A binder for this site on the HigB family toxin, from a type II toxin-antitoxin system of Enterobacterales, faced a mixed chemical problem. The target's strands exposed aliphatic side chains among polar ones, and several arginines lay nearby, so one surface had to accommodate both hydrocarbon and charge. All structures and binding effects described here were computed rather than measured, and may be mistaken.

The target sequence was: MRLIGKQRLQVLSGTNPETDVWLSAWVAELTNAYWKDAKGVLDAFPRAQQIDNLCYVFFVRGIKSQGIKVTFQFERSIAVINQVVSK

The starting minibinder, of 92 residues, was: SLSAFELLLPKMFKMKGDEVVELLEKKGKDEKYATLAIFYFAHKMEEGEVEEARKVLRELKELAKKEEEEMREFLEDAIEFMEEVIEEKEAQ

A model of the two together, with the target as the first chain:
């Protein structure tokens, strides 16, 4: 999918090596994804929080205190990174 | 809670580009409306409504000139995407 707003992930970069590895893998998986709906997202990331059909929170290394809020447009293969969330 | 996208997108897709521009002039600093504008652009390009999509692109360019730091970088990334979509369509 086309990722818009990847620069927002900079707040997570360089904080620890495990987060950097997870972020690199997560970005690669979203970039190479062809998800058509929520099923595609949740099959790949079963622990993601679904807010609605288009909007999801991905927990960094599965830790609920840090998340990445993403809004999808599946028909055009767009993923907008809205916010990095804490707590 | 219910996302603004699920409520607003069907309504926005029925709007004319000038109506979306007016909304962005009032609320374009709200990130949700910037995201909605990106989706409106992509939807109108898919429908072949290139002029309606260009109106939104022009408004996002104006917003980017007024914004700073993180928000400006986000808008510039979105503008780059939109310009690539237009170039691809015009090359066909």
């Amino acid at each position: 999918m086309r990722l818009i707003g990847k620069q927002r992930l900079q707040v997570l970069s360089g904080t620890n090596p495990e987060t950097d590895v997870w972020l690199s893998a997560w970005v690669a998986e979203l970039t190479n994804a062809y998800w058509k709906d929520a099923k595609g997202v949740l099959d790949a990331f079963p622990r993601a929080q679904q807010i609605d059909n288009l909007c999801y929170v991905f927990f960094v290394r599965g830790i609920k205190s840090q998340g990445i809020k993403v809004t999808f447009q599946f028909e055009r293969s767009i993923a907008v990174i809205n916010q990095v969330v804490s707590k | 809670s219910l996302s603004a996208f699920e409520l607003l997108l069907p309504k926005m897709f029925k709007m004319k580009g000038d109506e979306v521009v007016e909304l962005l002039e009032k609320k374009g600093k709200d990130e949700k409306y910037a995201t909605l504008a990106i989706f409106y652009f992509a939807h109108k390009m898919e429908e072949g409504e290139v002029e309606e999509a260009r109106k939104v692109l022009r408004e996002l360019k104006e917003l980017a000139k007024k914004e700073e730091e993180e928000m400006r970088e986000f808008l510039e990334d979105a503008i780059e995407f939109m310009e690539e979509v237009i170039e691809e369509k015009e090359a066909q």

The binder met the target mainly through its third and fifth helices, with further contacts near its N-terminus. Each step mutated the parent sequence, meaning the best design found up to that point.

The A42G variant's affinity for the target was estimated to be lower than that of the parent sequence. Ala42, in the binder's third helix, had rested against target Arg76, whereas glycine only grazed Arg76 and Gln73. Losing the methyl group may have cost packing or helix stability.

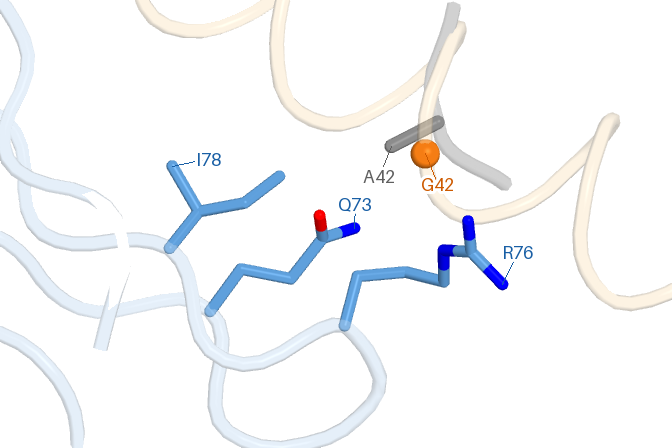
A42G near target Gln73, Arg76 and Ile78, with the old side chain gray, the new residue orange and target residues blue. In every panel, a dashed line is a polar contact in that particular model; a bond that most other predictions lack is treated as absent in the text.

Relative to the parent sequence, S3E with F5E seemed to leave predicted complex formation unaffected. Binder Ser3 gave up its hydrogen bond to target Asp52, and replacing Phe5 in the first helix exchanged packing on target Thr71 for a like charge near Asp52. New contacts, including a hydrogen bond from binder His43 to target Arg76, may have compensated.

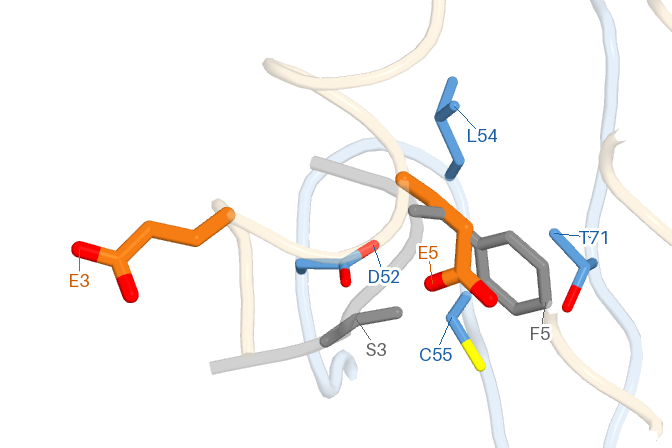
S3E and F5E with target Asp52, Leu54, Cys55 and Thr71.

Against the target, the E46K variant was predicted to perform on par with the parent sequence. Either side chain at this third-helix position lay against target Arg76, suggesting that the contact depended more on methylene groups than on charge.

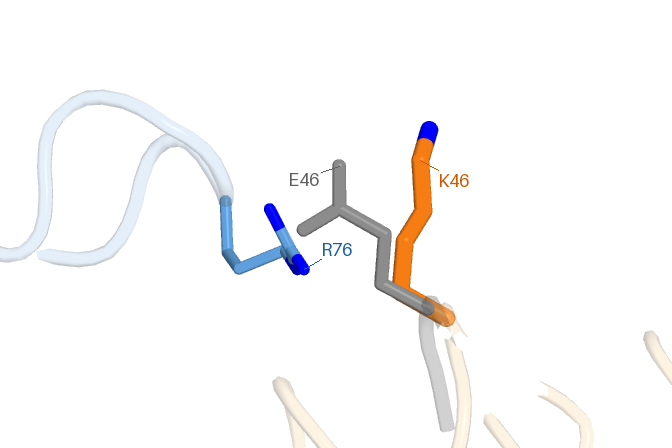
E46K beside target Arg76.

Introduced together, I38V and E84D were a neutral change for modelled binding. The smaller valine largely withdrew from target Ile4, while aspartate in the fifth helix kept the salt bridge to target Arg2. The binder's N-terminus also gained contacts with target Asn53 and Leu54, possibly masking a small loss.

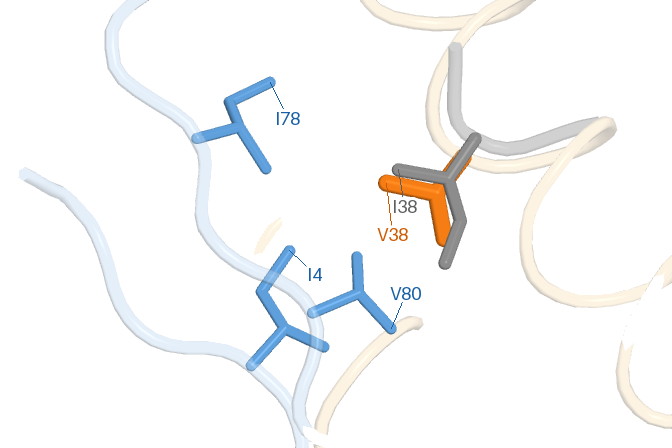
I38V with target Ile4, Ile78 and Val80.

Within the binder, E6K with F74Y sharply decreased predicted affinity. Lysine removed a like charge near target Asp52 but forfeited the hydrogen bond from binder Glu6 to target Asn53. In the fifth helix, tyrosine retained contact with target Ile4, Arg8 and Val80 but left Gly5. A hydroxyl may be costly to bury there, although neither mutation was tested alone.

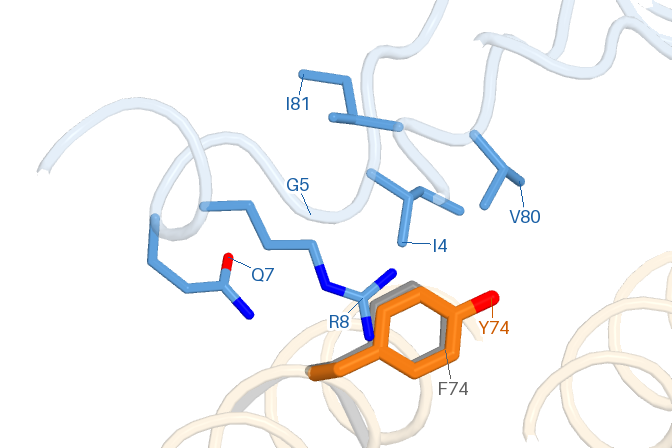
F74Y among target Ile4, Gly5, Arg8 and Val80.

In the mutant carrying E70S and A78Y, computed target binding was preserved. Serine abolished the salt bridge from binder position 70 to target Arg8, and binder Glu31 lost its bridge too. Tyrosine, also in the fifth helix, reached target Ile4 and Val80 where alanine had hardly made contact, so added burial perhaps offset the lost charge pairing.

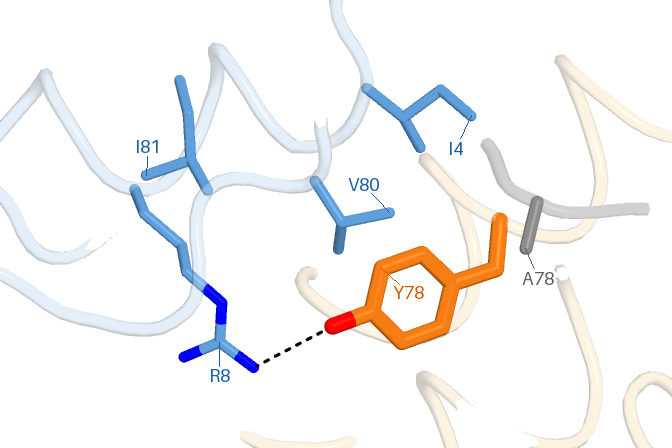
A78Y with target Ile4, Arg8, Val80 and Ile81.

With E46K and E70D combined, affinity was estimated to be higher than that of the parent sequence, until then still the starting design, and both mutations were carried forward. Binder Lys46 stayed against target Arg76 despite their like charges, and Asp70 kept the salt bridge to target Arg8. Because E46K alone had been neutral, the gain probably came from the shorter acid or from the combination.

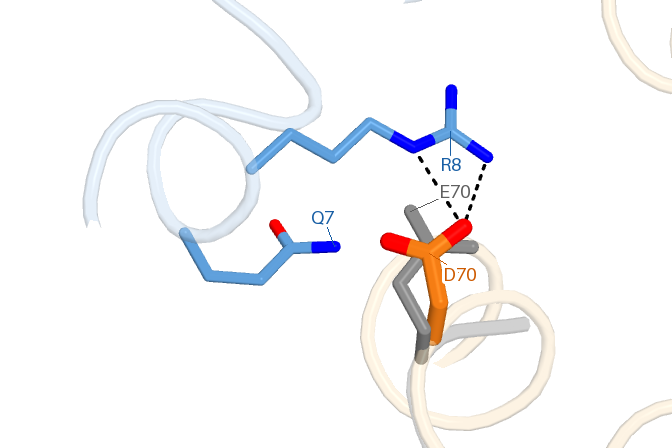
E70D beside target Gln7 and Arg8.

Relative to this new parent sequence, A42Y seemed to disfavor complex formation in the prediction. Tyrosine extended from target Arg76 to Ile78, but binder Phe81 lost contact with Ile78 and binder Phe74 with target Ile4. The bulky ring appeared to gain its place at the expense of existing packing.

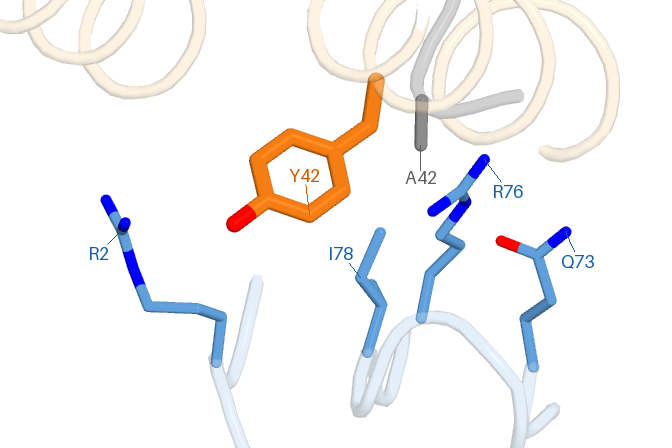
A42Y with target Arg2, Gln73, Arg76 and Ile78.

The E80K variant was predicted to perform better against the target and became the parent sequence. Glu80, in the binder's fifth helix, had only brushed target Arg2, and lysine made no lasting contact with the target. The contacts did not explain the gain.

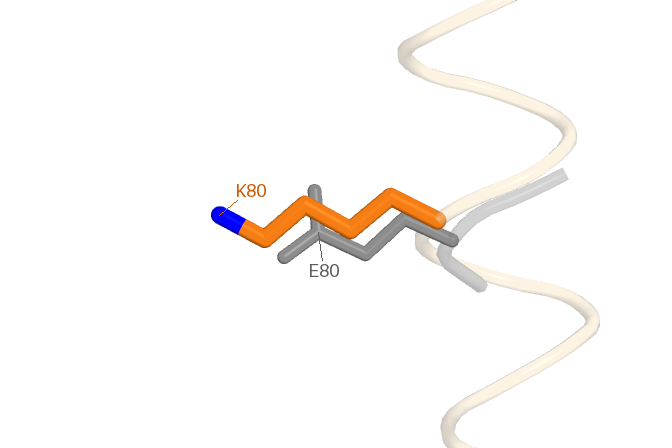
E80K, with no target residue close enough to be drawn.

Introduced into this binder, F39H was a severe setback for predicted binding. Phe39 in the third helix had lain across target Thr71, Gln73 and Val80; histidine lost Thr71, and hydrogen bonds from the binder's N-terminus also disappeared. The smaller, more polar ring presumably covered these strands less well.

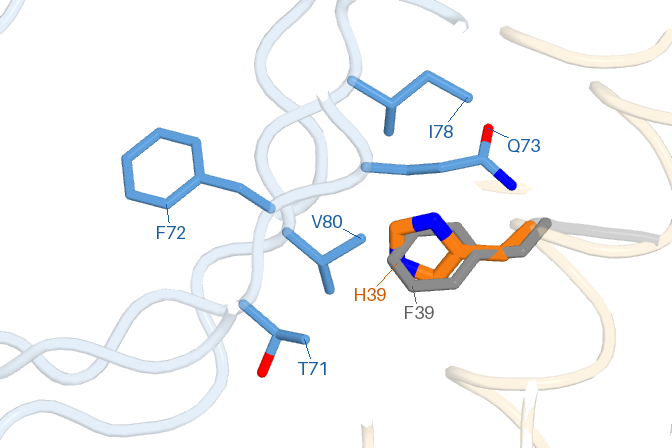
F39H with target Thr71, Phe72, Gln73, Ile78 and Val80.

On its own, the F5E change decreased the binder's expected affinity. Phenylalanine had packed against target Cys55 and Thr71, whereas glutamate found no stable partner, and N-terminal contacts with target Asn53 and Leu54 were lost. Its earlier tolerance alongside S3E suggested that the cost depended on the surrounding sequence.

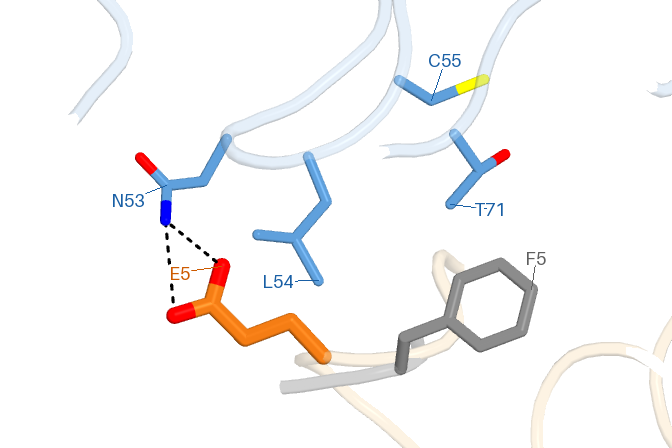
F5E with target Asn53, Leu54, Cys55 and Thr71.

In the mutant carrying K46E and D70E, computed target binding was greatly diminished. The restored glutamates still met target Arg76 and Arg8, respectively, although the binder's N-terminus lost contacts with target Asn53 and Leu54. This reversal supported the value of Lys46 and Asp70 as a pair, for reasons their own contacts did not reveal.

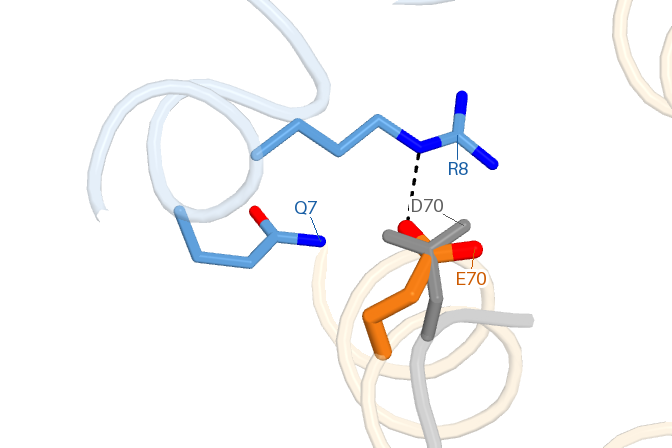
D70E beside target Gln7 and Arg8.

For the variant with A42Q and D77N, affinity was estimated to be far lower than that of the parent sequence. Glutamine reached target Ile78 as well as Arg76, and asparagine kept the fifth helix's hydrogen bond to the backbone of target Gly5. No lost contact accounted for the result; crowding at binder position 42 and a weaker, uncharged acceptor at 77 were both plausible.

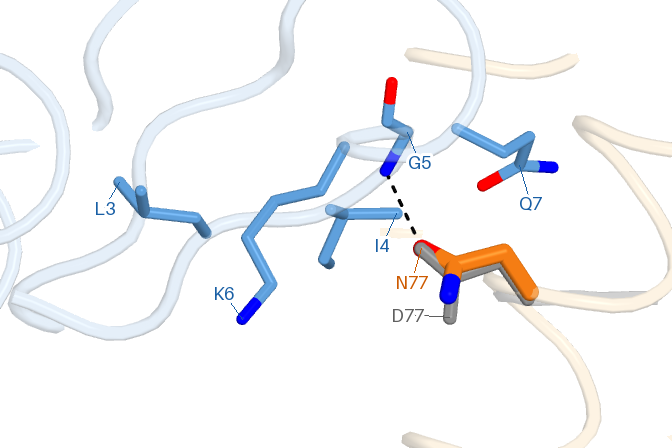
D77N with target Leu3, Ile4, Gly5, Lys6 and Gln7.

Relative to the parent sequence, F74V with F81S seemed to disfavor modelled complex formation strongly. These fifth-helix rings had together covered target Arg2, Ile4, Gly5, Arg8, Ile78 and Val80. Valine touched only Arg8, and serine offered a hydrogen bond to Arg2. Uncovering the aliphatic patch was the likely cause, though the cost could not be divided between the mutations.

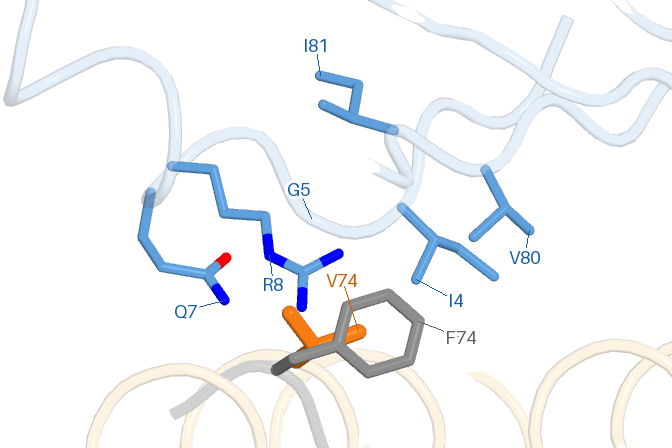
F74V among target Ile4, Gly5, Arg8 and Val80.

Against the target, the variant with T35V and D77E was predicted to perform far worse than the parent sequence. In the third helix, valine kept threonine's packing on target Val80 but lacked a hydroxyl to bond with target Asn82. Glutamate still bonded to the backbone of target Gly5. The missing hydrogen bond, the longer acid or lost N-terminal contacts could each have contributed.

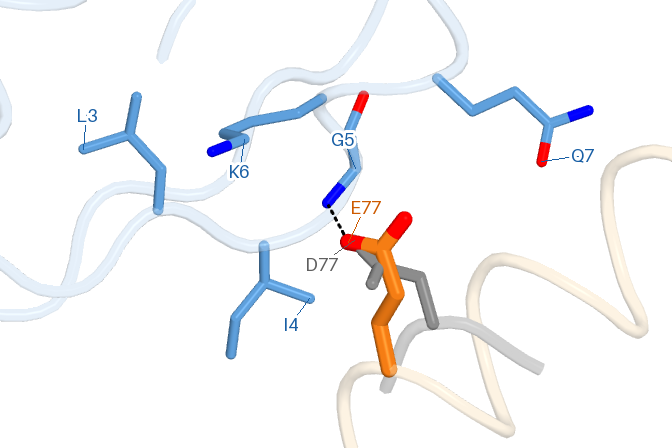
D77E with target Leu3, Ile4, Gly5, Lys6 and Gln7.

Introduced into the binder's N-terminal loop, L2M was a neutral change for predicted binding. Leucine and methionine both merely skimmed target Asp52 and Asn53, so this conservative exchange probably had little to act upon.

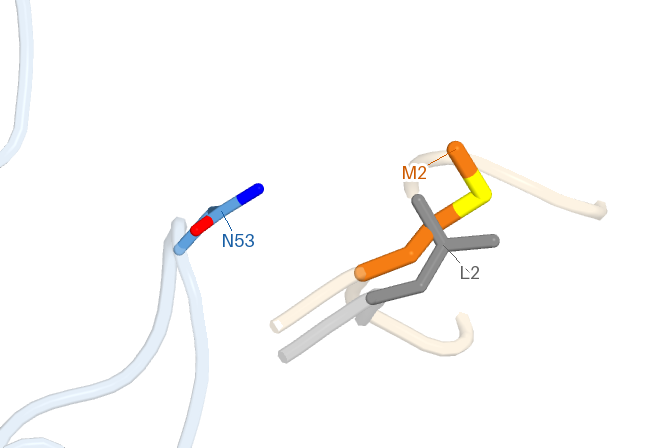
L2M near target Asn53.

Within the binder, P10E with A42G increased computed affinity, and both entered the parent sequence. Position 10, in the first helix, had no persistent target contact before or after. Gly42 replaced packing on target Arg76 with a hydrogen bond from its backbone, while binder Phe39 gained a backbone hydrogen bond to target Gln73 and binder Ile38 reached target Val80. This suggested a closer approach of the third helix. Since A42G alone had been unfavorable in the starting design, any benefit from glycine apparently required P10E or the mutations adopted earlier.

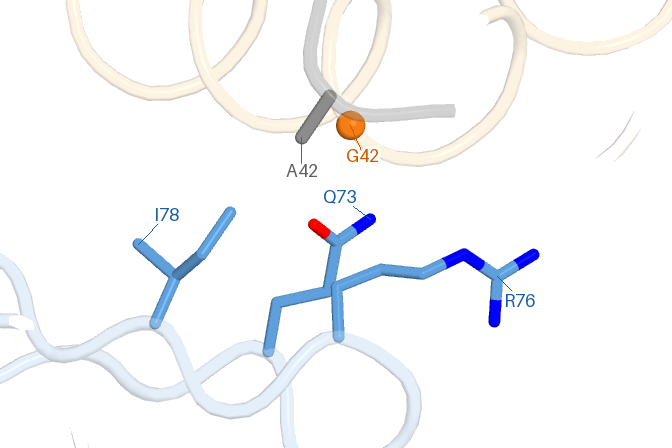
A42G with target Gln73, Arg76 and Ile78.

In mutant E73L, predicted target binding was greatly diminished. Leucine, like glutamate, lay against target Gln7 from the fifth helix, but binder Ser3 lost its hold on target Asp52 and binder Phe5 on target Thr71. A polar side chain may better suit the neighboring glutamine, although the local contacts did not explain so large a loss.

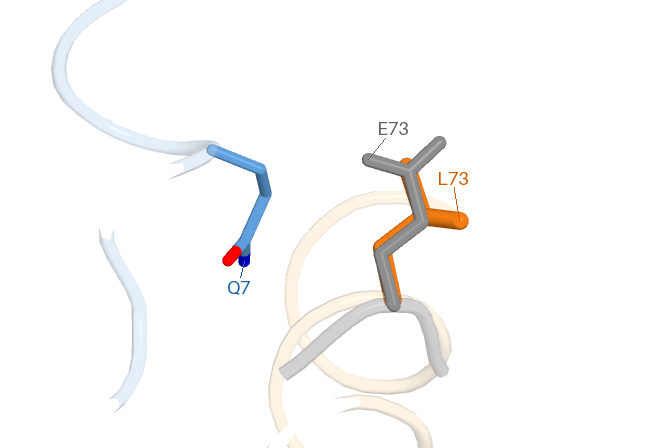
E73L beside target Gln7.

The best design overall carried P10E, A42G, E46K, E70D and E80K. It was predicted to bind far better than the starting design, and its interface was modelled with confidence.

Its sequence was: SLSAFELLLEKMFKMKGDEVVELLEKKGKDEKYATLAIFYFGHKMKEGEVEEARKVLRELKELAKKEEEDMREFLEDAIKFMEEVIEEKEAQ

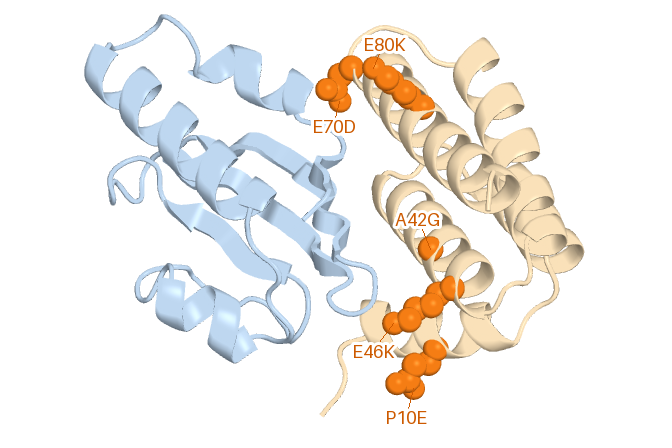
The final complex, with the target pale blue, the binder pale orange and side chains that differ from the start as orange spheres.

Taken together, the predictions favored nonpolar aromatic cover for the target's strands. Binder Phe39, Phe74 and Phe81, assisted by Ile38, spread over target Ile4, Thr71, Ile78 and Val80. Every variant that made these rings smaller or more polar fared far worse, although only Phe39 was tested alone. Around this core, the favored designs kept hydrogen bonds from binder Thr35 to target Asn82 and from binder Asp77 to the backbone of target Gly5, with binder Glu73 against target Gln7. Binder acids paired with target arginines: Glu31 and Asp70 with Arg8, and either glutamate or aspartate at position 84 with Arg2.

At the margins, the predictions favored Phe5 and Lys80 in the binder, Lys46 together with Asp70, and a small residue at position 42, alanine or glycine according to context. The changes to avoid were bulk at position 42, leucine at 73, smaller or more polar replacements for the core phenylalanines and, on the less certain evidence of paired mutations, even conservative substitutions at Thr35 and Asp77.